Engineer: How does a binder hold an exposed strand, where backbone groups need hydrogen bonds and greasy side chains lie beside charged ones? The target is a gamma-butyrobetaine hydroxylase-like N-terminal domain-containing protein from Pseudomonadota: MDKSLSPFKTQSWPTEIRYKKKLNTLEIDFDDGVSYSYSAELLRVESPSAEIRGHDGEKKIIGGCINVSIKDIQSVGNYAIRLVFNDGHDTGIFSWSYLRYLGDNRDKIWAKYLNELEKNGQSRDL

The starting minibinder has 63 residues: MYAIAFFDPDKNRMIFEKFYGSYKELDRYLKNKGFVFISRTGLTYRYDRKDGVPAKGAFKPNN

In silico complex, binder last:
């Protein structure tokens, strides 16, 4: 994904954000009429926190997150939310553009994640 | 432009509005809806509902 082109895009603004505790899903409606649903697991493993970056800057692939849920959702300025997960991870700041990117590319991102877990001998369940 | 975020804790949801106008107009708009100014941190203004249901305040998206 070439994120260097982001300045030319129409900014995607949420109109509503909902967390469905029974489903462990975050739902976001955007102002262009597009809506996405994100599992807490997806958001946890794709957290943009620096703590999940490895030695060479490559994203660390983390497993064992299948039962992760979101404890709290906090505003960050006018451009993002911070998600507080029940496993103690709270350093991920999810911008509206990043959330749109995750939604637009959800199936591809998820398939890649599952493939990387398999390659590493890791599991979603620990 | 101001981005307003309303937090409804009973339904675990945030609702976002765009407000076009001055801060004075925004303050009047929020007060007419039953919100009370609480505090300012930087460019973020916090308002809560008078009836005790918390809602995130208005904030300025940029200058």
């Amino acid at each position: 994904m070439d994120k260097s082109l982001s300045p030319f895009k129409t900014q995607s603004w949420p109109t509503e954000i909902r967390y469905k505790k029974k489903l462990n899903t975050l739902e976001i409606d955007f102002d262009d009429g597009v809506s996405y649903s994100y599992s807490a697991e997806l958001l946890r493993v794709e957290s943009p926190s620096a703590e999940i970056r490895g030695h060479d800057g490559e994203k660390k692939i983390i497993g064992g997150c299948i039962n992760v849920s979101i404890k709290d959702i906090q505003s960050v300025g006018n451009y993002a939310i911070r998600l507080v997960f029940n496993d103690g991870h709270d350093t991920g700041i999810f911008s509206w553009s990043y959330l749109r990117y995750l939604g637009d590319n959800r199936d591809k991102i998820w398939a890649k994640y599952l493939n990387e877990l398999e390659k590493n001998g890791q599991s979603r369940d620990l | 432009m101001y981005a307003i975020a309303f937090f409804d804790p009973d339904k675990n949801r945030m609702i976002f509005e765009k407000f076009y106008g001055s801060y004075k107009e925004l303050d009047r708009y929020l007060k007419n809806k039953g919100f009370v100014f609480i505090s300012r941190t930087g460019l973020t203004y916090r308002y809560d509902r008078k009836d005790g249901v918390p809602a995130k305040g208005a904030f300025k998206p940029n200058n």

Analyst: It pairs its second strand with the target's, backbone to backbone. Every structure and outcome here is predicted, and none is measured.

Engineer: Binder Lys18, on that strand, lies against target Trp13 and forms a salt bridge with Asp31. How would you describe the impact of Lys18 to Thr?

Analyst: Negative, by prediction. No reliable bound arrangement emerges, but threonine is short and uncharged, so it presumably forfeits the salt bridge.

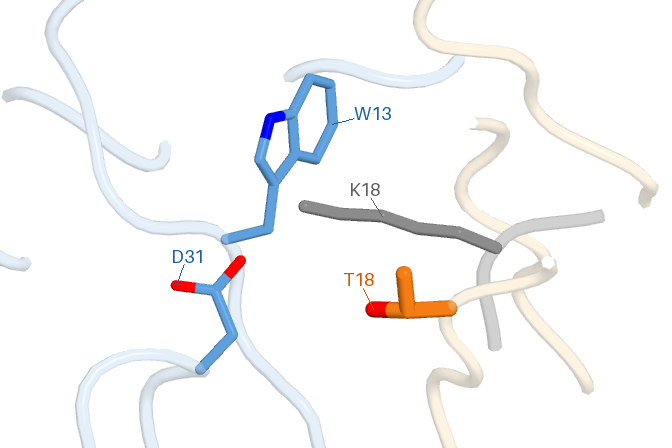
Lys18 to Thr beside target Trp13 and Asp31, with the old side chain gray, the new one orange and target residues blue. The close-ups each come from a single predicted structure, whose polar contacts are dashed; a bond that most other predictions lack is treated as absent in the text.

Engineer: Binder Asn12 shares a backbone hydrogen bond with target Tyr19, and binder Ile15 touches target Glu16. Do Asn12 to Thr and Ile15 to Ala together leave affinity intact?

Analyst: Yes, predicted affinity is about the same, so neither is kept. Threonine retains the backbone bond and meets target Lys21, while alanine only grazes target Thr15. Gains and losses elsewhere may cancel.

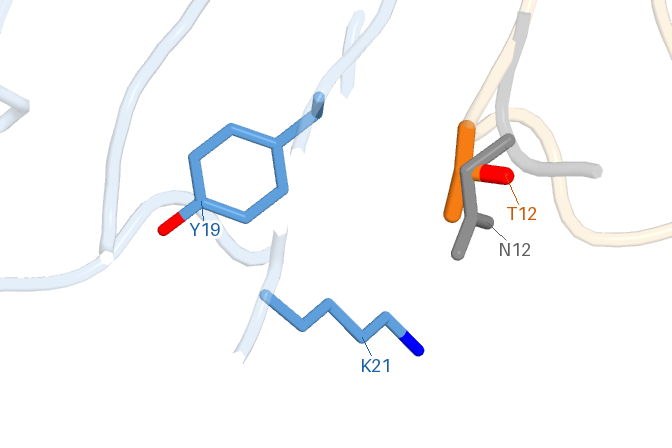
Asn12 to Thr beside target Tyr19 and Lys21.

Engineer: Binder Ala3, on the first strand, rests on target Trp13. Tell me what Ala3 to Glu does to affinity.

Analyst: Lowers it, in the prediction. The candidate's placement is uncertain; a larger, charged group probably fits poorly against that aromatic ring.

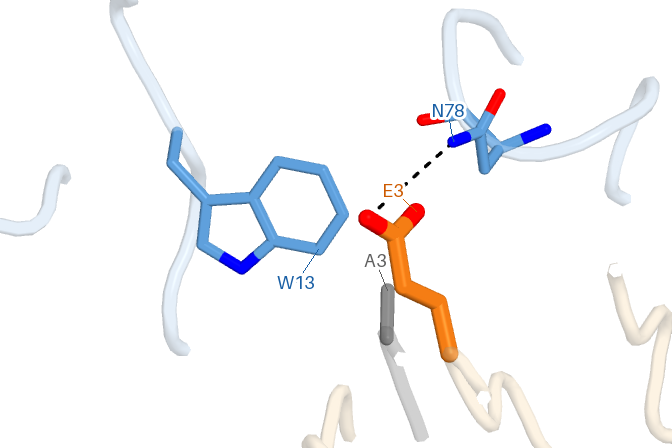
Ala3 to Glu near target Trp13 and Asn78.

Engineer: Back at binder Asn12, with its backbone bond to target Tyr19, would Asn12 to Met hurt the grip?

Analyst: No, it is predicted to improve it, and this becomes the parent sequence for further edits. Methionine keeps the bond and lies against target Tyr19, Ile70, Lys71, Asp72 and Ile73. Its long nonpolar side chain likely buries surface that asparagine and threonine cannot.

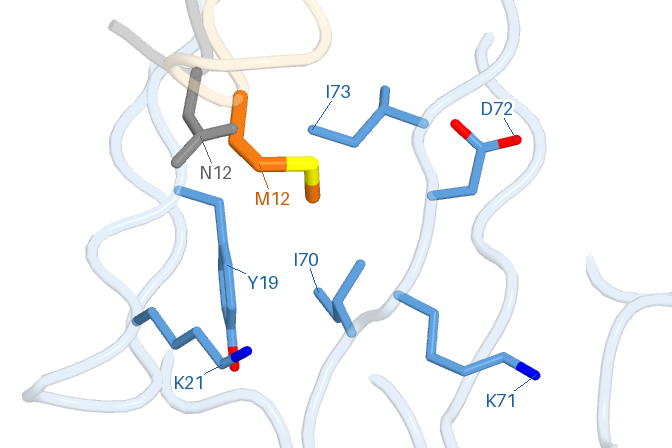
Asn12 to Met among target Tyr19, Ile70, Lys71, Asp72 and Ile73.

Engineer: Binder Ile15 leans on target Glu16. Would Ile15 to Arg be preferred over the parent sequence?

Analyst: No, neither is predicted to bind better, so isoleucine stays. Arginine merely brushes target Thr15 and Glu16, forming no salt bridge despite the opposite charge nearby.

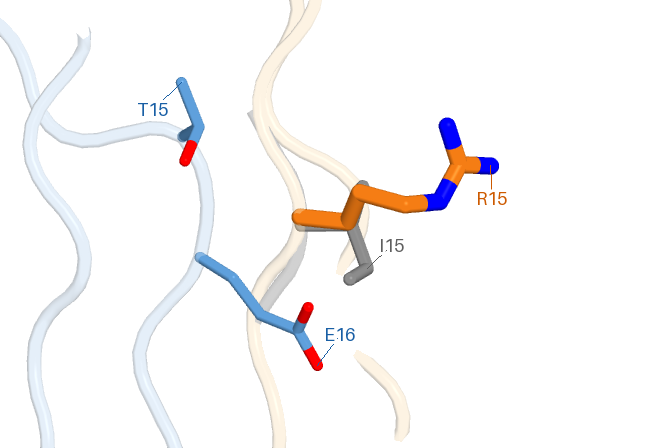
Ile15 to Arg beside target Thr15 and Glu16.

Engineer: Binder Met12 covers target Tyr19 and Ile70 through Ile73. Binder Met14 pairs with target Ile17's backbone and touches Ile73 and Ser75. With Met12 to Asn and Met14 to Leu, does the binder become less sticky?

Analyst: Yes, far less in the prediction, with no dependable pose. Giving up the packing at position 12 probably contributes, but this candidate cannot separate the edits.

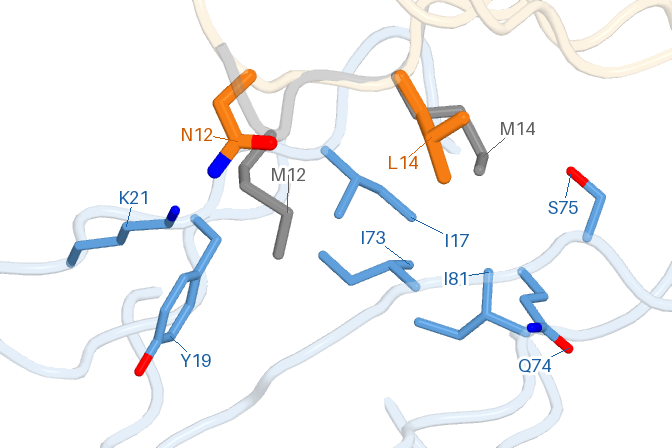
Met12 to Asn and Met14 to Leu near target Ile17, Tyr19, Ile73 and Ser75.

Engineer: Binder Arg13 forms a salt bridge with target Glu16, while binder Phe59, on the fifth strand, currently has no lasting contact. What is the impact of Arg13 to Gly with Phe59 to Glu?

Analyst: Strongly negative, as computed, and the bound geometry is unresolved. Glycine removes the bridging side chain and may loosen the strand, though the new glutamate could also matter.

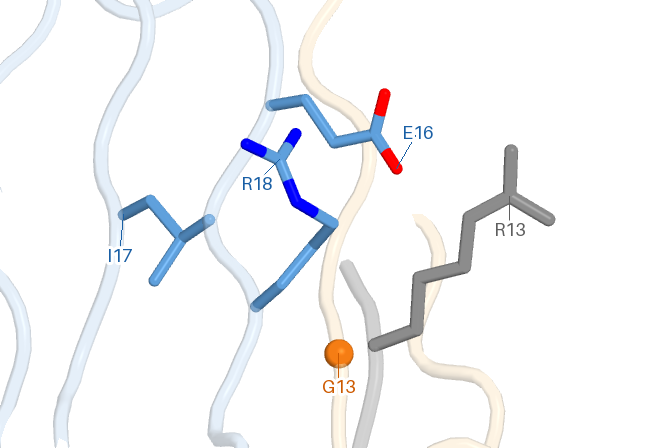
Arg13 to Gly beside target Glu16, Ile17 and Arg18.

Engineer: Binder Met12 still spans target Tyr19 and Ile70 through Ile73. Does Met12 to Gly leave affinity intact?

Analyst: No, predicted affinity drops sharply, and the binder cannot be placed reliably. Lost packing and a more flexible backbone are both plausible causes.

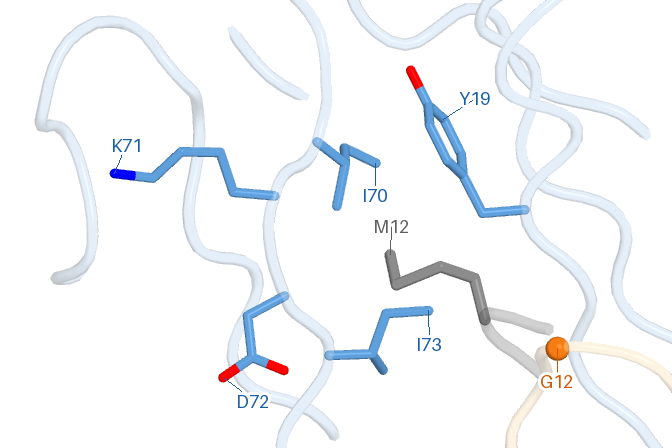
Met12 to Gly, laid onto the parent sequence's pose, near target Tyr19 and Ile70 through Ile73.

Engineer: Binder Met14 touches target Ile73 and Ser75, and binder Phe16 sits against target Pro14, Thr15, Ile17 and Trp96. Tell me what Met14 to Lys with Phe16 to Tyr does to affinity.

Analyst: Lowers it greatly, by prediction, leaving no trustworthy pose. Both edits bring polar groups to largely nonpolar surroundings, so either could be costly.

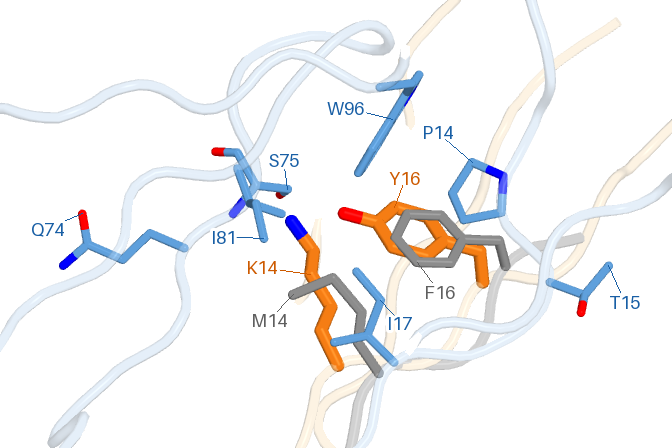
Met14 to Lys and Phe16 to Tyr, laid onto the parent sequence's pose, near target Pro14, Ile17, Ile81 and Trp96.

Engineer: Binder Phe16 has those same neighbors, and binder Lys60, on the fifth strand, has no stable partner. Would Phe16 to Ile with Lys60 to Asp hurt the grip?

Analyst: No, the modelled grip improves, and both enter the parent sequence. Isoleucine keeps the backbone bond to target Thr15 and meets Trp13, Pro14, Ile17 and Trp96; aspartate grazes target Asn78. Binder Ala3 also gains target Asn78, and binder Met14 gains target Ile81. The interface may sit more snugly, but neither edit earns the credit alone.

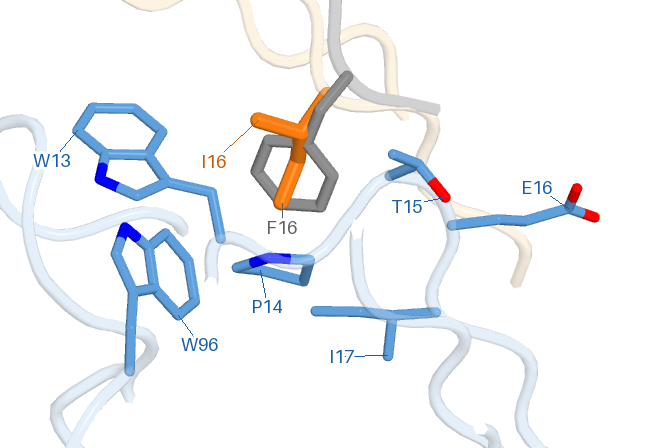
Phe16 to Ile among target Trp13, Pro14, Ile17 and Trp96.

Engineer: Binder Phe7, on the first strand, touches target Ile73, and binder Met14 now contacts target Ile17, Ile73 and Ile81. Would Phe7 to Tyr with Met14 to Tyr be preferred?

Analyst: No, the parent sequence is predicted to bind far better. Binder Tyr7 and Tyr14 hydrogen-bond to the target backbone at Ile73 and Ser75, respectively, but position 14 loses its packing against target Ile17 and Ile81. The new bonds apparently fail to compensate.

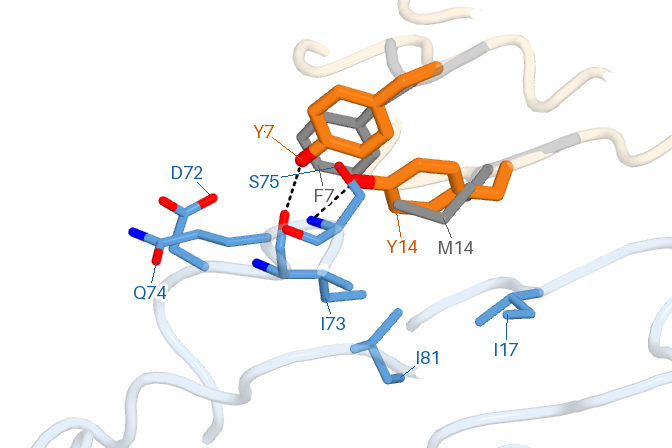
Met14 to Tyr and Phe7 to Tyr near target Ile17, Ile73, Ser75 and Ile81.

Engineer: Binder Lys11, in a loop, just skims target Tyr19. With Lys11 to Thr, does the binder become less sticky?

Analyst: No, about equally sticky in the prediction, so lysine stays. Threonine makes the same faint contact, which probably contributes little.

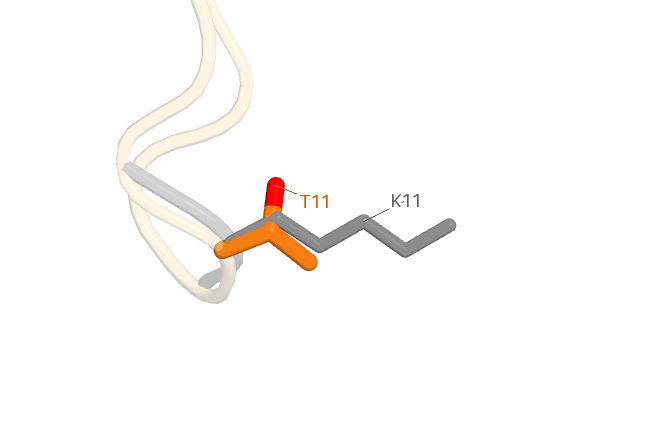
Lys11 to Thr, with no target residue close enough to draw.

Engineer: Binder Phe59 now lightly brushes target Asn78. How would you describe the impact of Phe59 to Tyr?

Analyst: Positive, as predicted, and it joins the parent sequence. Tyrosine's contact is just as faint, so it does not explain the gain. Binder Met14 picks up target Ser75, perhaps reflecting a small shift in fit.

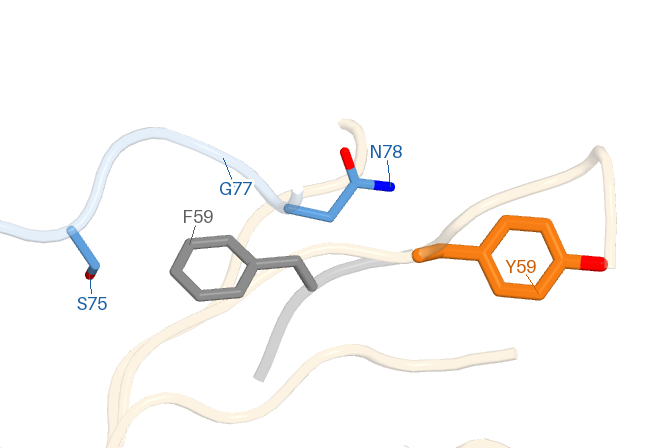
Phe59 to Tyr near target Ser75, Gly77 and Asn78.

Engineer: Binder Met14 nestles among target Ile17, Ile73, Ser75 and Ile81. Does Met14 to Leu alone leave affinity intact?

Analyst: No, computed affinity drops. Leucine keeps the backbone bond and packing with target Ile17 but loses the others. Being nonpolar seems insufficient without methionine's reach and flexibility.

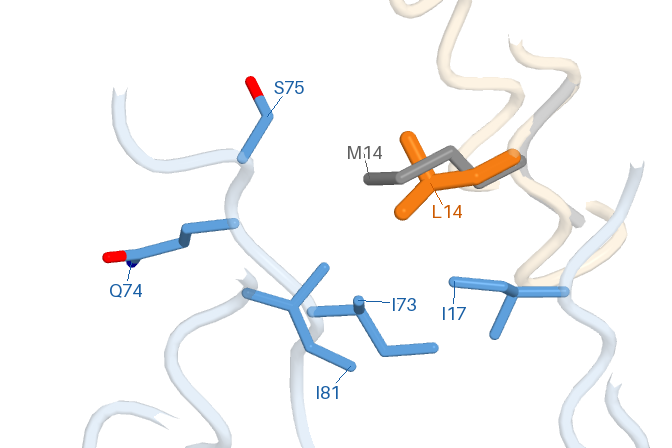
Met14 to Leu near target Ile17, Ile73, Ser75 and Ile81.

Engineer: Binder Asp60 now rests against target Asn78. Tell me what Asp60 to Gln does to affinity.

Analyst: Lowers it, by prediction. Glutamine hardly meets target Asn78; aspartate's shorter length or negative charge may suit this spot better.

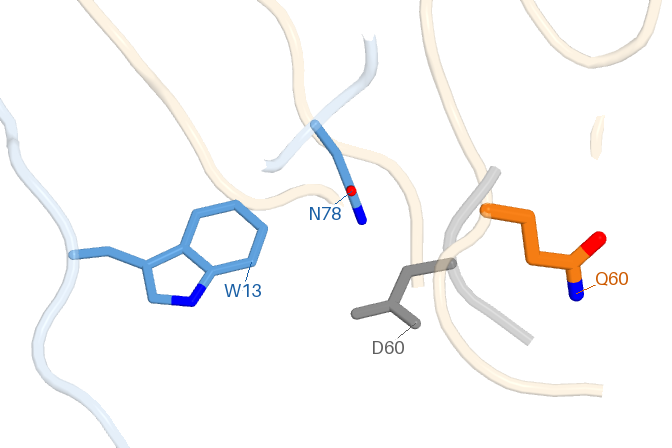
Asp60 to Gln near target Trp13 and Asn78.

Engineer: Binder Met14 retains its cluster of target isoleucines and Ser75, and binder Ala58, on the fifth strand, touches target Gly77. Would Met14 to His with Ala58 to Ser hurt the grip?

Analyst: Yes, predicted binding weakens greatly. Histidine keeps target Ile17 and Ile73 but loses Ser75 and Ile81. Serine hydrogen-bonds to target Asn78, and binder Phe7 gains target Gln74, Ser75 and Ile81. A polar ring among isoleucines is a plausible cause, though serine's share is unknown.

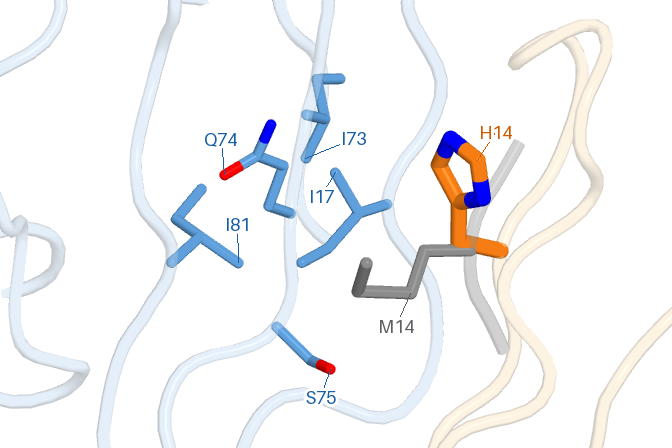
Met14 to His near target Ile17, Ile73, Ser75 and Ile81.

Engineer: With binder Asp60 still against target Asn78, would Asp60 to Tyr be preferred?

Analyst: No, the parent sequence is expected to bind better. Tyrosine also lies against target Asn78, so contacts alone do not explain it. Size or charge may again matter.

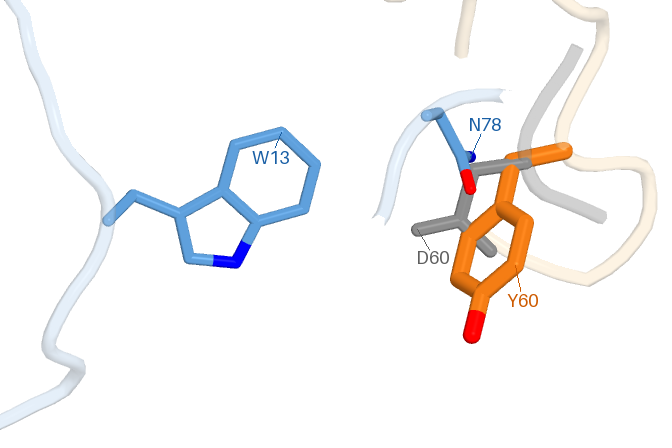
Asp60 to Tyr near target Trp13 and Asn78.

Engineer: Binder Lys11 skims target Tyr19, and binder Pro54, on the fifth strand, has no persistent target contact. With Lys11 to Thr and Pro54 to Ile, does the binder become less sticky?

Analyst: No, it is predicted to become stickier, and both are kept. Neither gains a contact, and binder Ile16 loses target Ile17, so contacts offer no explanation. Since the threonine alone is neutral in an earlier parent sequence, replacing proline may help by steadying the strand, but that edit is not isolated.

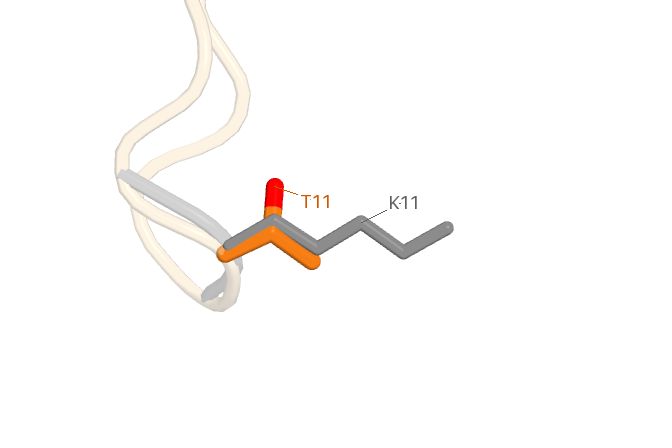
Lys11 to Thr, with no target residue near enough to show.

Engineer: Which candidate ranks highest overall?

Analyst: That one, predicted to bind far better than the start, with a confidently modelled interface. It carries Lys11 to Thr, Asn12 to Met, Phe16 to Ile, Pro54 to Ile, Phe59 to Tyr and Lys60 to Asp: MYAIAFFDPDTMRMIIEKFYGSYKELDRYLKNKGFVFISRTGLTYRYDRKDGVIAKGAYDPNN

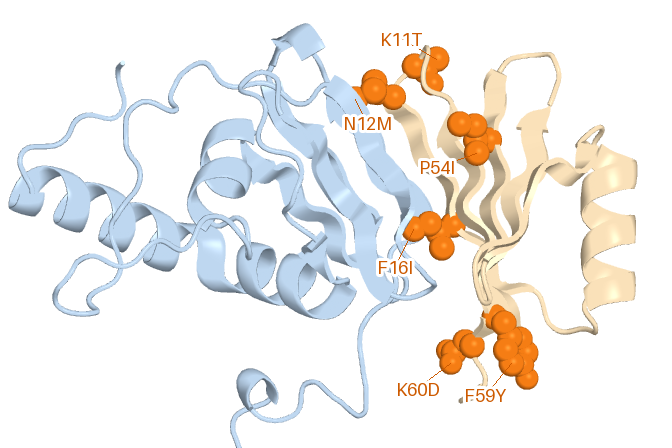
The final complex, with the target pale blue, the binder pale orange and side chains that differ from the start as orange spheres.

Engineer: What does this target want from a binder?

Analyst: The predictions favor a strand whose positions 12, 14 and 16 pair with the backbone of target Tyr19, Ile17 and Thr15. They favor long, flexible, nonpolar methionine at both 12 and 14, reaching across to target Ile73 and its neighbors. Binder position 16 suits a nonpolar side chain against target Trp96, while binder Arg13 and Lys18 supply positive charges for target Glu16 and Asp31.

Around that strand, they favor the binder's small Ala3 against target Trp13, and its Tyr59 and Asp60 beside target Asn78, to which the tyrosine makes a backbone hydrogen bond in the final model. They disfavor glycine in the pairing strand, glutamate at binder position 3, and candidates that trade Met14 for branched, aromatic or charged side chains, even when new hydrogen bonds appear.